Recognition of a helical surface of MhqR by a minibinder

A protein surface that mixes hydrocarbon with charge poses a double problem: a partner must shield the nonpolar groups from water while leaving the charged ones solvated or suitably paired. The site considered here, on the HTH-type transcriptional regulator MhqR from Alphaproteobacteria, was of this kind, with aliphatic side chains lying among arginine, lysine and aspartate. All complexes described were computed models, and every binding outcome was a prediction drawn from them rather than a measurement.

Target sequence: MDSSDETALHQDAALSRTRLALWQKLQKSASVIEDELRRRLRRDCDSTLPRFDVMAELAAAPDGLKMSEISDRLRVSAGNVTGIVDKLAEEGLARRVAVPGDRRASRVELTEKGQGAFAVLARIYESWINEMLGNLNLDDVEGMILRLDRLVDALDTDEFGALSRKSEER

Starting minibinder, 80 residues: GKVFKGGTLDEVVADFDELERLALAKDDLDAIIRYLEKMSEKHTPTLVIPMLNEAADILEGSGLYDDHMEYKREWLERNK

Computed backbone of the complex, before any changes:
């Protein structure tokens, strides 16, 4: 084994350890931010992160969403979504609207009161995110967004998808 | 420090709506400051900071902006 081969092996091993460390830092960062958001929403707003997320999805969909669409987008169980929607409706923040031609299905939409409440919550949430990320300057933020976008794009390629499907076939 | 009791969502929305009303009038910074001091006694700093920022956003470009930003700076220093 010549010197070039040993150097390549050391660089591969170091890169492997560094990629694992990056993944662990991403997981830790998301966890710390979410835990703080949960604490503040509960303490300051008498709310929860899943409740905020449901309101956000409804605010972005003025024609409303089916319960299954909310559950799918948020990766939250259908039972949990039902409980959140029922509570929002009880408080006058959301309503169920019948789906023409399907009496068992309904869409959920924010009321005018719910839109106003979410607008306030969204301003609070943005202020908290700005605070939590306040040690990152614009170059830091833009560079991280760019690299995360490239990562997601690479995972969506035909080559990555093909390998994943091949593994599942066995 | 203080022991803060959280507000209901209805209370939080009402408190932000009142701040918005005071700031949009753009004519009485003393009223805005008195209200923010009242909110500081009621809410945690993590909720009052969004209020300070909301008032700043509304007052931007007005004759009250610079004095509000000085109040915000002093408030942040007092509450760090």
């Amino acid at each position: 084994m010549d010197s070039s081969d040993e150097t390549a092996l050391h660089q591969d091993a170091a890169l492997s350890r560094t990629r694992l460390a990056l993944w662990q830092k991403l997981q830790k960062s998301a966890s710390v931010i979410e835990d703080e958001l949960r604490r503040r929403l509960r303490r300051d707003c008498d709310s929860t992160l899943p409740r905020f997320d449901v309101m956000a999805e409804l605010a972005a969909a003025p024609d409303g969403l089916k319960m299954s669409e909310i559950s799918d987008r948020l990766r939250v169980s259908a039972g949990n979504v039902t409980g959140i929607v029922d509570k929002l409706a009880e408080e006058g923040l959301a309503r169920r609207v019948a789906v023409p031609g399907d009496r068992r299905a309904s869409r959920v939409e924010l009321t005018e009161k719910g839109q106003g409440a979410f607008a306030v919550l969204a301003r609070i949430y943005e202020s908290w995110i700005n605070e939590m990320l306040g040690n990152l300057n614009l170059d830091d933020v833009e560079g991280m967004i760019l690299r995360l976008d490239r990562l997601v794009d690479a995972l969506d390629t035909d080559e990555f998808g093909a390998l994943s499907r091949k593994s599942e076939e066995r | 420090g203080k022991v803060f009791k959280g507000g209901t969502l209805d209370e939080v929305v009402a408190d932000f709506d009142e701040l918005e009303r005071l700031a949009l009038a753009k004519d009485d910074l003393d009223a805005i400051i008195r209200y923010l001091e009242k909110m500081s006694e009621k809410h945690t700093p993590t909720l009052v900071i969004p209020m300070l920022n909301e008032a700043a956003d509304i007052l931007e470009g007005s004759g009250l902006y610079d004095d509000h930003m000085e109040y915000k700076r002093e408030w942040l220093e007092r509450n760090k």

At the start, Leu9, Val13 and Phe16 of the binder's first helix lay against a nonpolar patch formed by target Ala117, Val120, Leu121 and Ile124. The binder's third helix met target Arg40, Arg43 and Asp44, as well as Arg123, Ile124, Ser127 and Trp128. Each trial made one edit to the best design so far and was judged against it.

Trial 1. P50V, in the binder's third helix, decreased predicted affinity. Valine rested against target Ile124 and Ser127 as proline had, but hydrogen bonds were lost between binder Thr46 and target Trp128 and between binder Asn53 and target Ser127. The branched side chain may have disturbed the fit of its neighbours. Proline was retained.

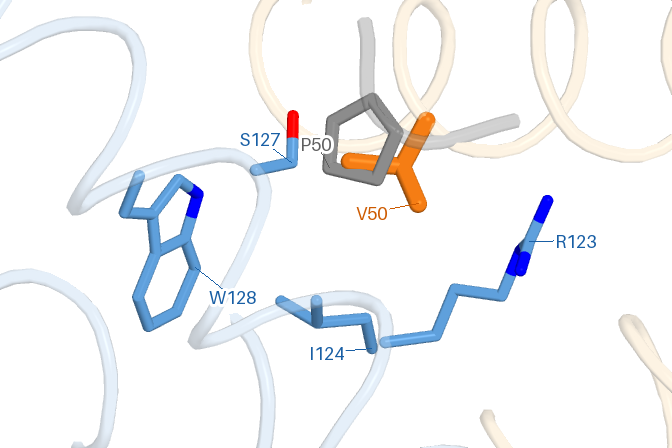
P50V, with the old side chain in gray, the new one in orange, and target Arg123, Ile124, Ser127 and Trp128 in blue. These views use one predicted model apiece and draw its polar contacts as dashes; the text counts only contacts that most of the models share.

Trial 2. With the loop edit G6K, the binder was predicted to bind more tightly. Glycine had grazed target Arg43, whereas lysine made light contact with target Asp46; binder Thr44 meanwhile lost its packing against target Arg43. A positive charge near the aspartate plausibly helped, although so slight a contact was thin evidence. G6K was carried forward.

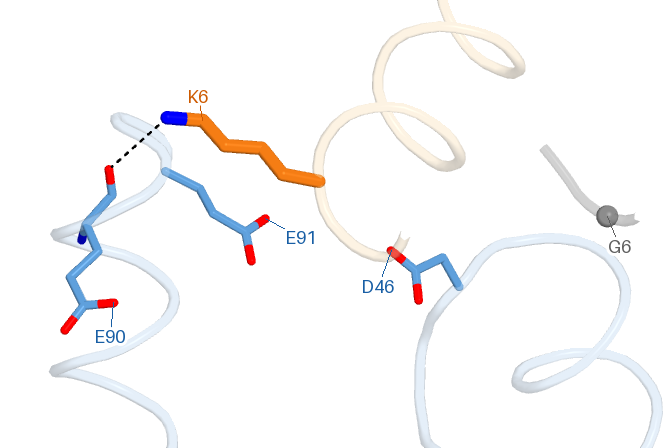
G6K with target Asp46, Glu90 and Glu91, the old binder superposed on the new pose.

Trial 3. K5Y, at the adjacent loop position, caused a large decrease in predicted affinity. Neither lysine nor tyrosine touched the target consistently. The hydrogen bond from binder Asn53 to target Ser127 disappeared, but the contacts did not reveal how the edit led to so large an effect. Lysine stayed.

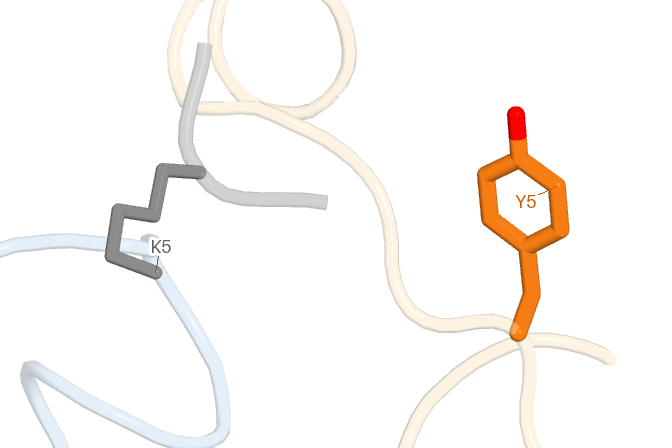
K5Y, the old binder superposed on the new pose, with no target residue near enough to draw.

Trial 4. The V12W variant, altered in the first helix, was predicted to bind much more weakly and was set aside. Valine had brushed target Asp44, Cys45 and Ile124. Tryptophan lay instead against target Lys113, Gly116, Ala117 and Val120, and the binder sat differently on the target. The indole was probably too large for the original space, so its new contacts came at the expense of the earlier fit.

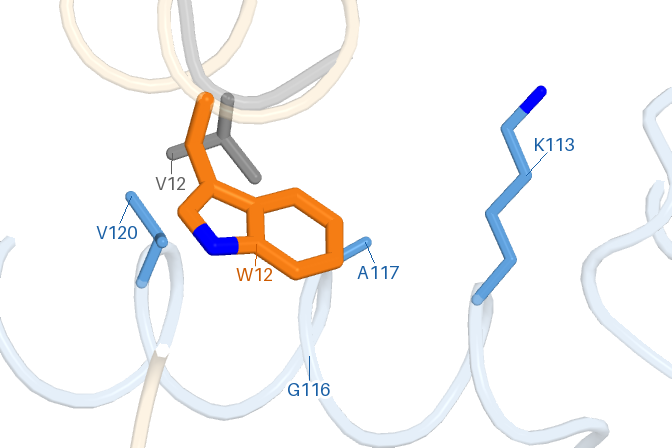
V12W with target Lys113, Gly116, Ala117 and Val120, the old binder superposed on the new pose.

Trial 5. V13S, also in the first helix, sharply decreased predicted affinity. Valine had nestled against target Ala117 and Val120, which serine scarcely reached. Those hydrocarbon side chains offered a hydroxyl no partner, so the edit probably gave up nonpolar burial without compensation. Valine was kept.

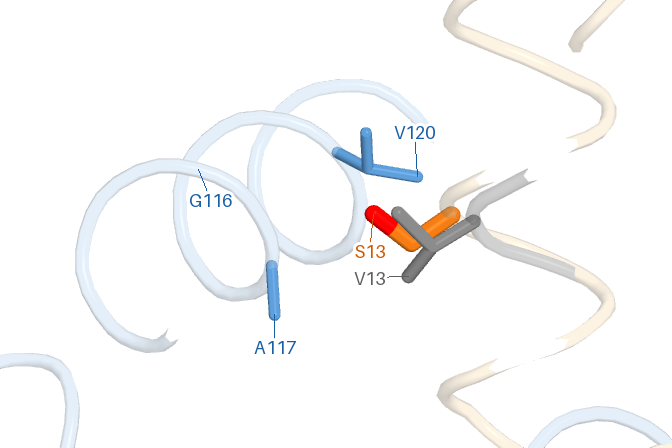
V13S with target Gly116, Ala117 and Val120.

Trial 6. G7P, in the loop before the first helix, increased predicted affinity. Glycine had made no lasting contact, while the proline ring settled against target Asp44. Proline also restricts the backbone, and may have lowered the cost of ordering the loop on binding. The best design so far now carried G6K/G7P.

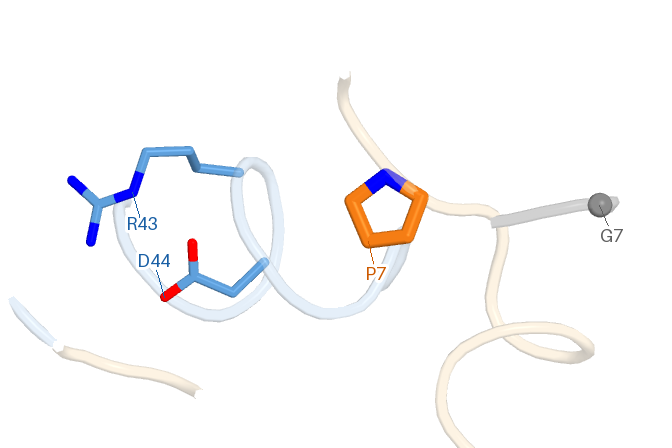
G7P with target Arg43 and Asp44, the old binder superposed on the new pose.

Trial 7. After N53R, in the third helix, the binder was predicted to bind far more weakly. Asparagine had formed a hydrogen bond with target Ser127; arginine lost it and only skimmed target Arg123. The missing bond and the approach of like charges could both have contributed. Asparagine remained.

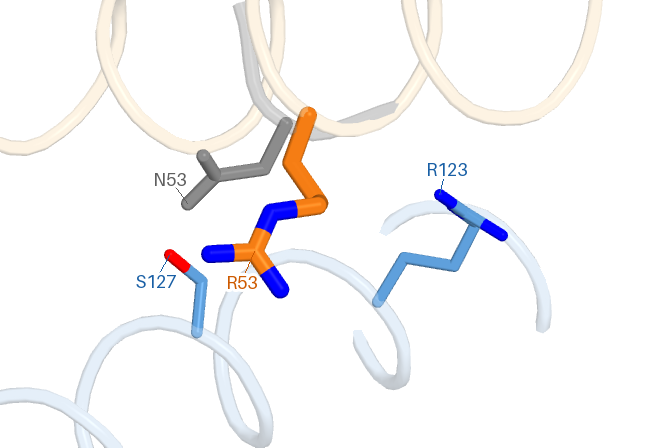
N53R with target Arg123 and Ser127.

Trial 8. L9D, early in the first helix, greatly decreased predicted affinity and was not adopted. Leucine had lain against target Leu121, but the aspartate variant could not be placed reliably on the target. Its contacts were therefore unknown, though the cost of stripping water from a carboxylate beside a nonpolar side chain was a likely cause.

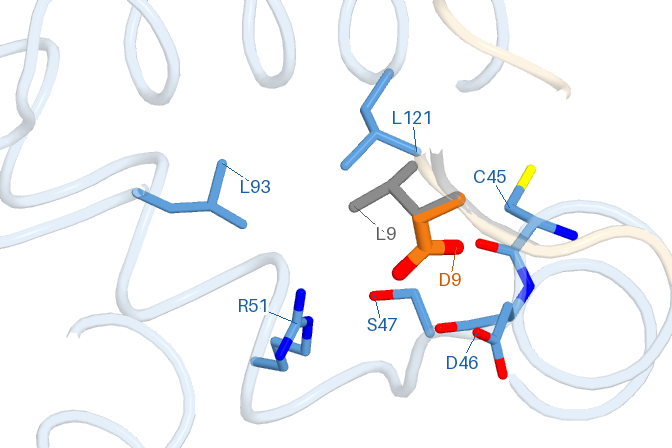
L9D superposed on the earlier design's pose, with target Cys45, Asp46, Ser47, Arg51, Leu93 and Leu121.

Trial 9. The loop edit T8H left predicted affinity essentially unchanged. Threonine and histidine each made only glancing contact with target Asp46, which suggested a peripheral side chain. A backbone hydrogen bond appeared between binder Leu9 and target Asp46 without evident benefit, and threonine was kept.

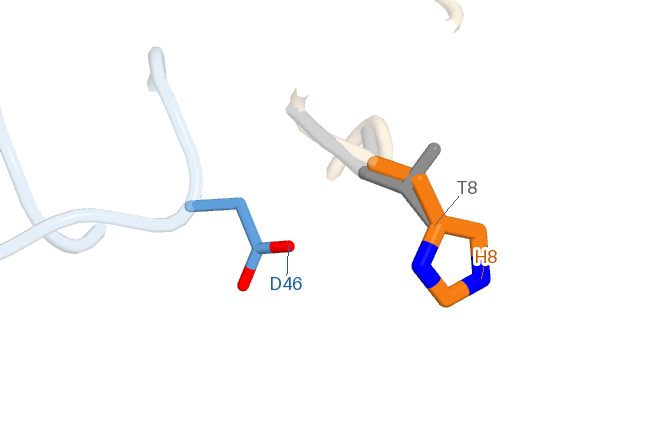
T8H with target Asp46.

Trial 10. F16V, in the first helix, gave a variant predicted to bind more weakly. Phenylalanine had spanned target Val120 and Ile124, whereas valine reached only Val120. Binder Glu20 gained a salt bridge to target Arg123, and binder Leu9 a backbone hydrogen bond to target Asp46, but these apparently did not make up for the lost nonpolar coverage. The edit was dropped.

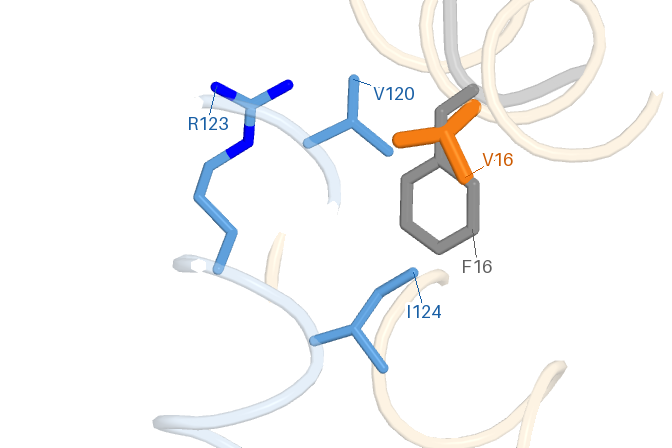
F16V with target Val120, Arg123 and Ile124.

Trial 11. With V12A, predicted affinity decreased. Valine had lightly touched target Asp44, Cys45, Val120 and Ile124, and alanine fell short of the last two. New packing of binder Leu9 against target Cys45, and of binder Phe16 against target Arg123, did not offset the change. Together with V12W, this suggested a space suited to a medium-sized side chain, and valine stayed.

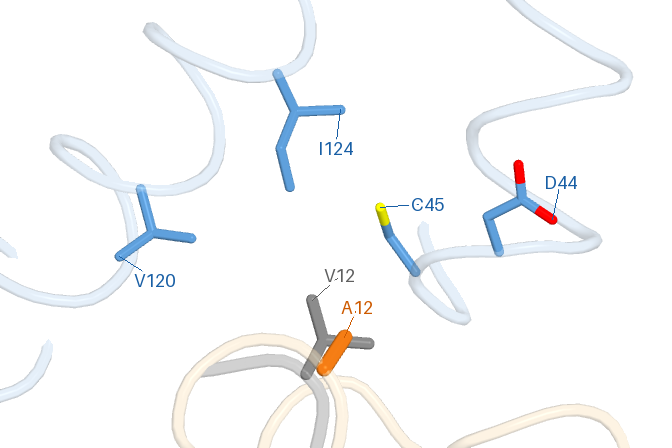
V12A with target Asp44, Cys45, Val120 and Ile124.

Trial 12. The loop variant P7D was predicted to bind more weakly. Proline's close contact with target Asp44 gave way to marginal contacts with target Asp44, Cys45 and Asp46. Aspartate placed a negative charge near acidic side chains and presumably loosened the loop as well. Proline was retained.

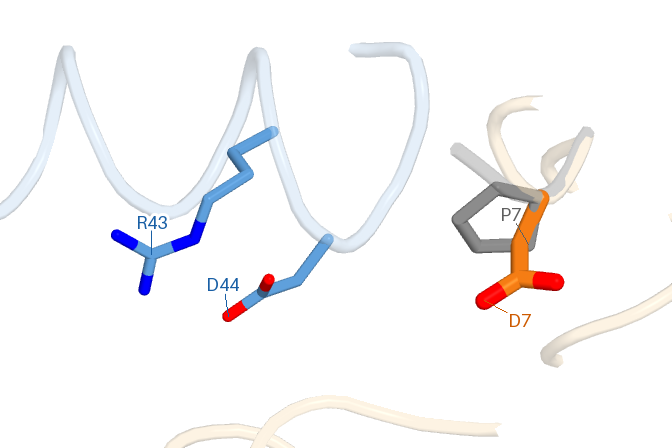
P7D with target Arg43 and Asp44.

Trial 13. T44R, in the loop before the third helix, increased predicted affinity. Threonine's hydrogen bond to target Asp44 was replaced by a salt bridge, and the arginine also lay along target Arg43. This brought like charges close, but the ion pair and added packing seemed to outweigh the repulsion. T44R joined G6K/G7P in the best design so far.

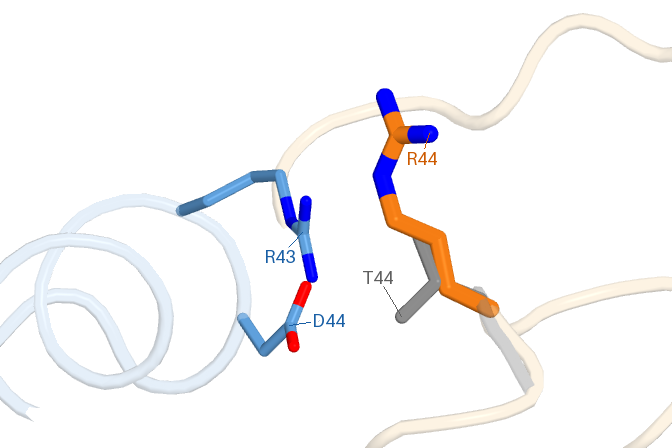
T44R with target Arg43 and Asp44.

Trial 14. With D17V, in the first helix, the binder was predicted to bind about as tightly as before. Aspartate and valine both just reached target Val120. Added hydrophobicity probably brought little because the side chain hardly engaged the patch. The edit was not carried forward.

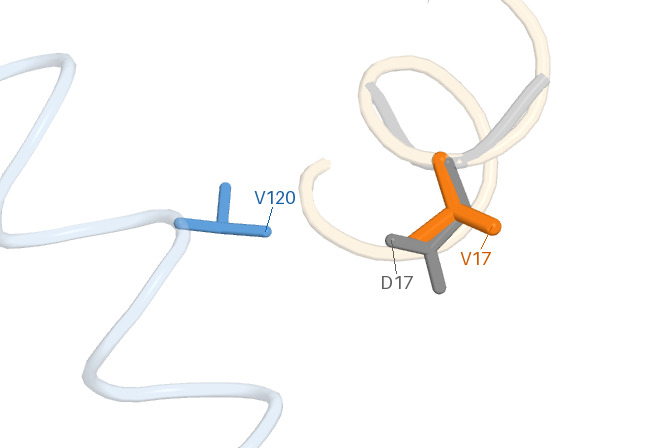
D17V with target Val120.

Trial 15. F16E produced a steep decrease in predicted affinity. The ring that had covered target Val120 and Ile124 was gone, and no dependable bound arrangement emerged. Valine at this position had been less damaging, consistent with a need for nonpolar character as well as reach. Phenylalanine remained.

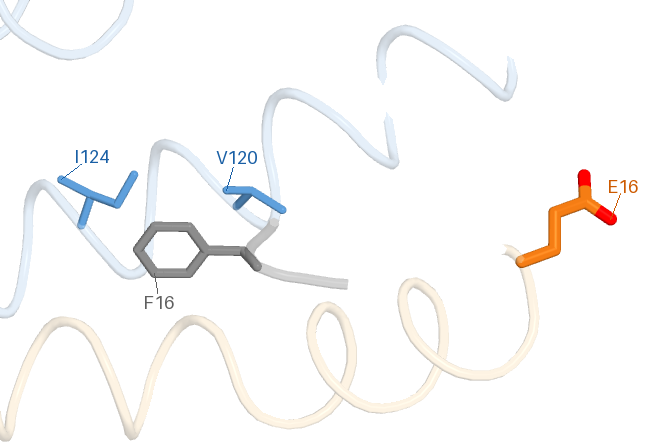
F16E superposed on the earlier design's pose, with target Val120 and Ile124.

Trial 16. The third-helix variant P50I was predicted to bind much more weakly and was discarded. Isoleucine kept proline's contacts with target Ile124 and Ser127 and added Trp128. However, binder Thr46 lost its packing against target Arg40 and its backbone hydrogen bond with target Trp128, and binder Asn53 lost its bond to target Ser127. As with valine, a branched replacement appeared to unsettle the surrounding polar contacts.

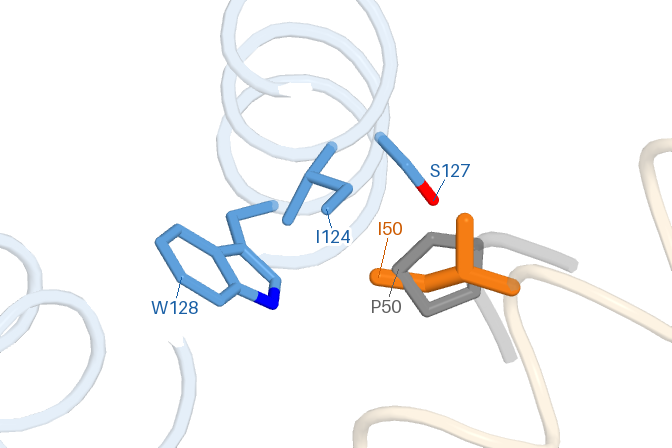
P50I with target Ile124, Ser127 and Trp128.

The best design overall was G6K/G7P/T44R, which was predicted to bind far more tightly than the start.

Final sequence: GKVFKKPTLDEVVADFDELERLALAKDDLDAIIRYLEKMSEKHRPTLVIPMLNEAADILEGSGLYDDHMEYKREWLERNK

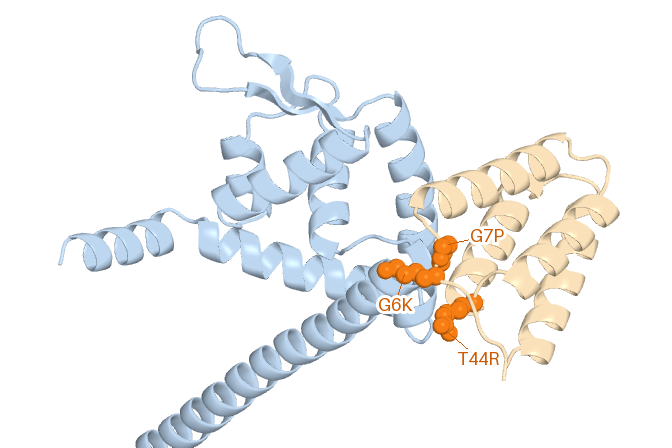
The whole final complex, with the target in pale blue, the binder in pale orange and the side chains of G6K/G7P/T44R as orange spheres.

The final interface was modelled with confidence. In it, binder Lys6 formed a salt bridge with target Asp46 and a hydrogen bond to the backbone of target Arg42, a closer engagement than when the lysine first appeared. Binder Asp10 paired with target Lys113, and binder Glu20 and Glu54 with target Arg123, although no trial edited these acidic residues.

The predictions favored a binder that covered the target's aliphatic patch with nonpolar Leu9, Val13 and a large Phe16, supported by a medium-sized Val12. On the binder's third helix, they favored compact Pro50 and short, polar Asn53, with the hydrogen bonds of Thr46 intact. In its loops, they favored positive side chains at positions 6 and 44, facing target Asp46 and Asp44, together with proline at position 7 and, for unclear reasons, lysine over tyrosine at position 5. They disfavored polar or charged groups on the nonpolar patch, an acid at binder position 7, arginine at 53, and bulky or branched replacements at 12 or 50 that disturbed the existing fit.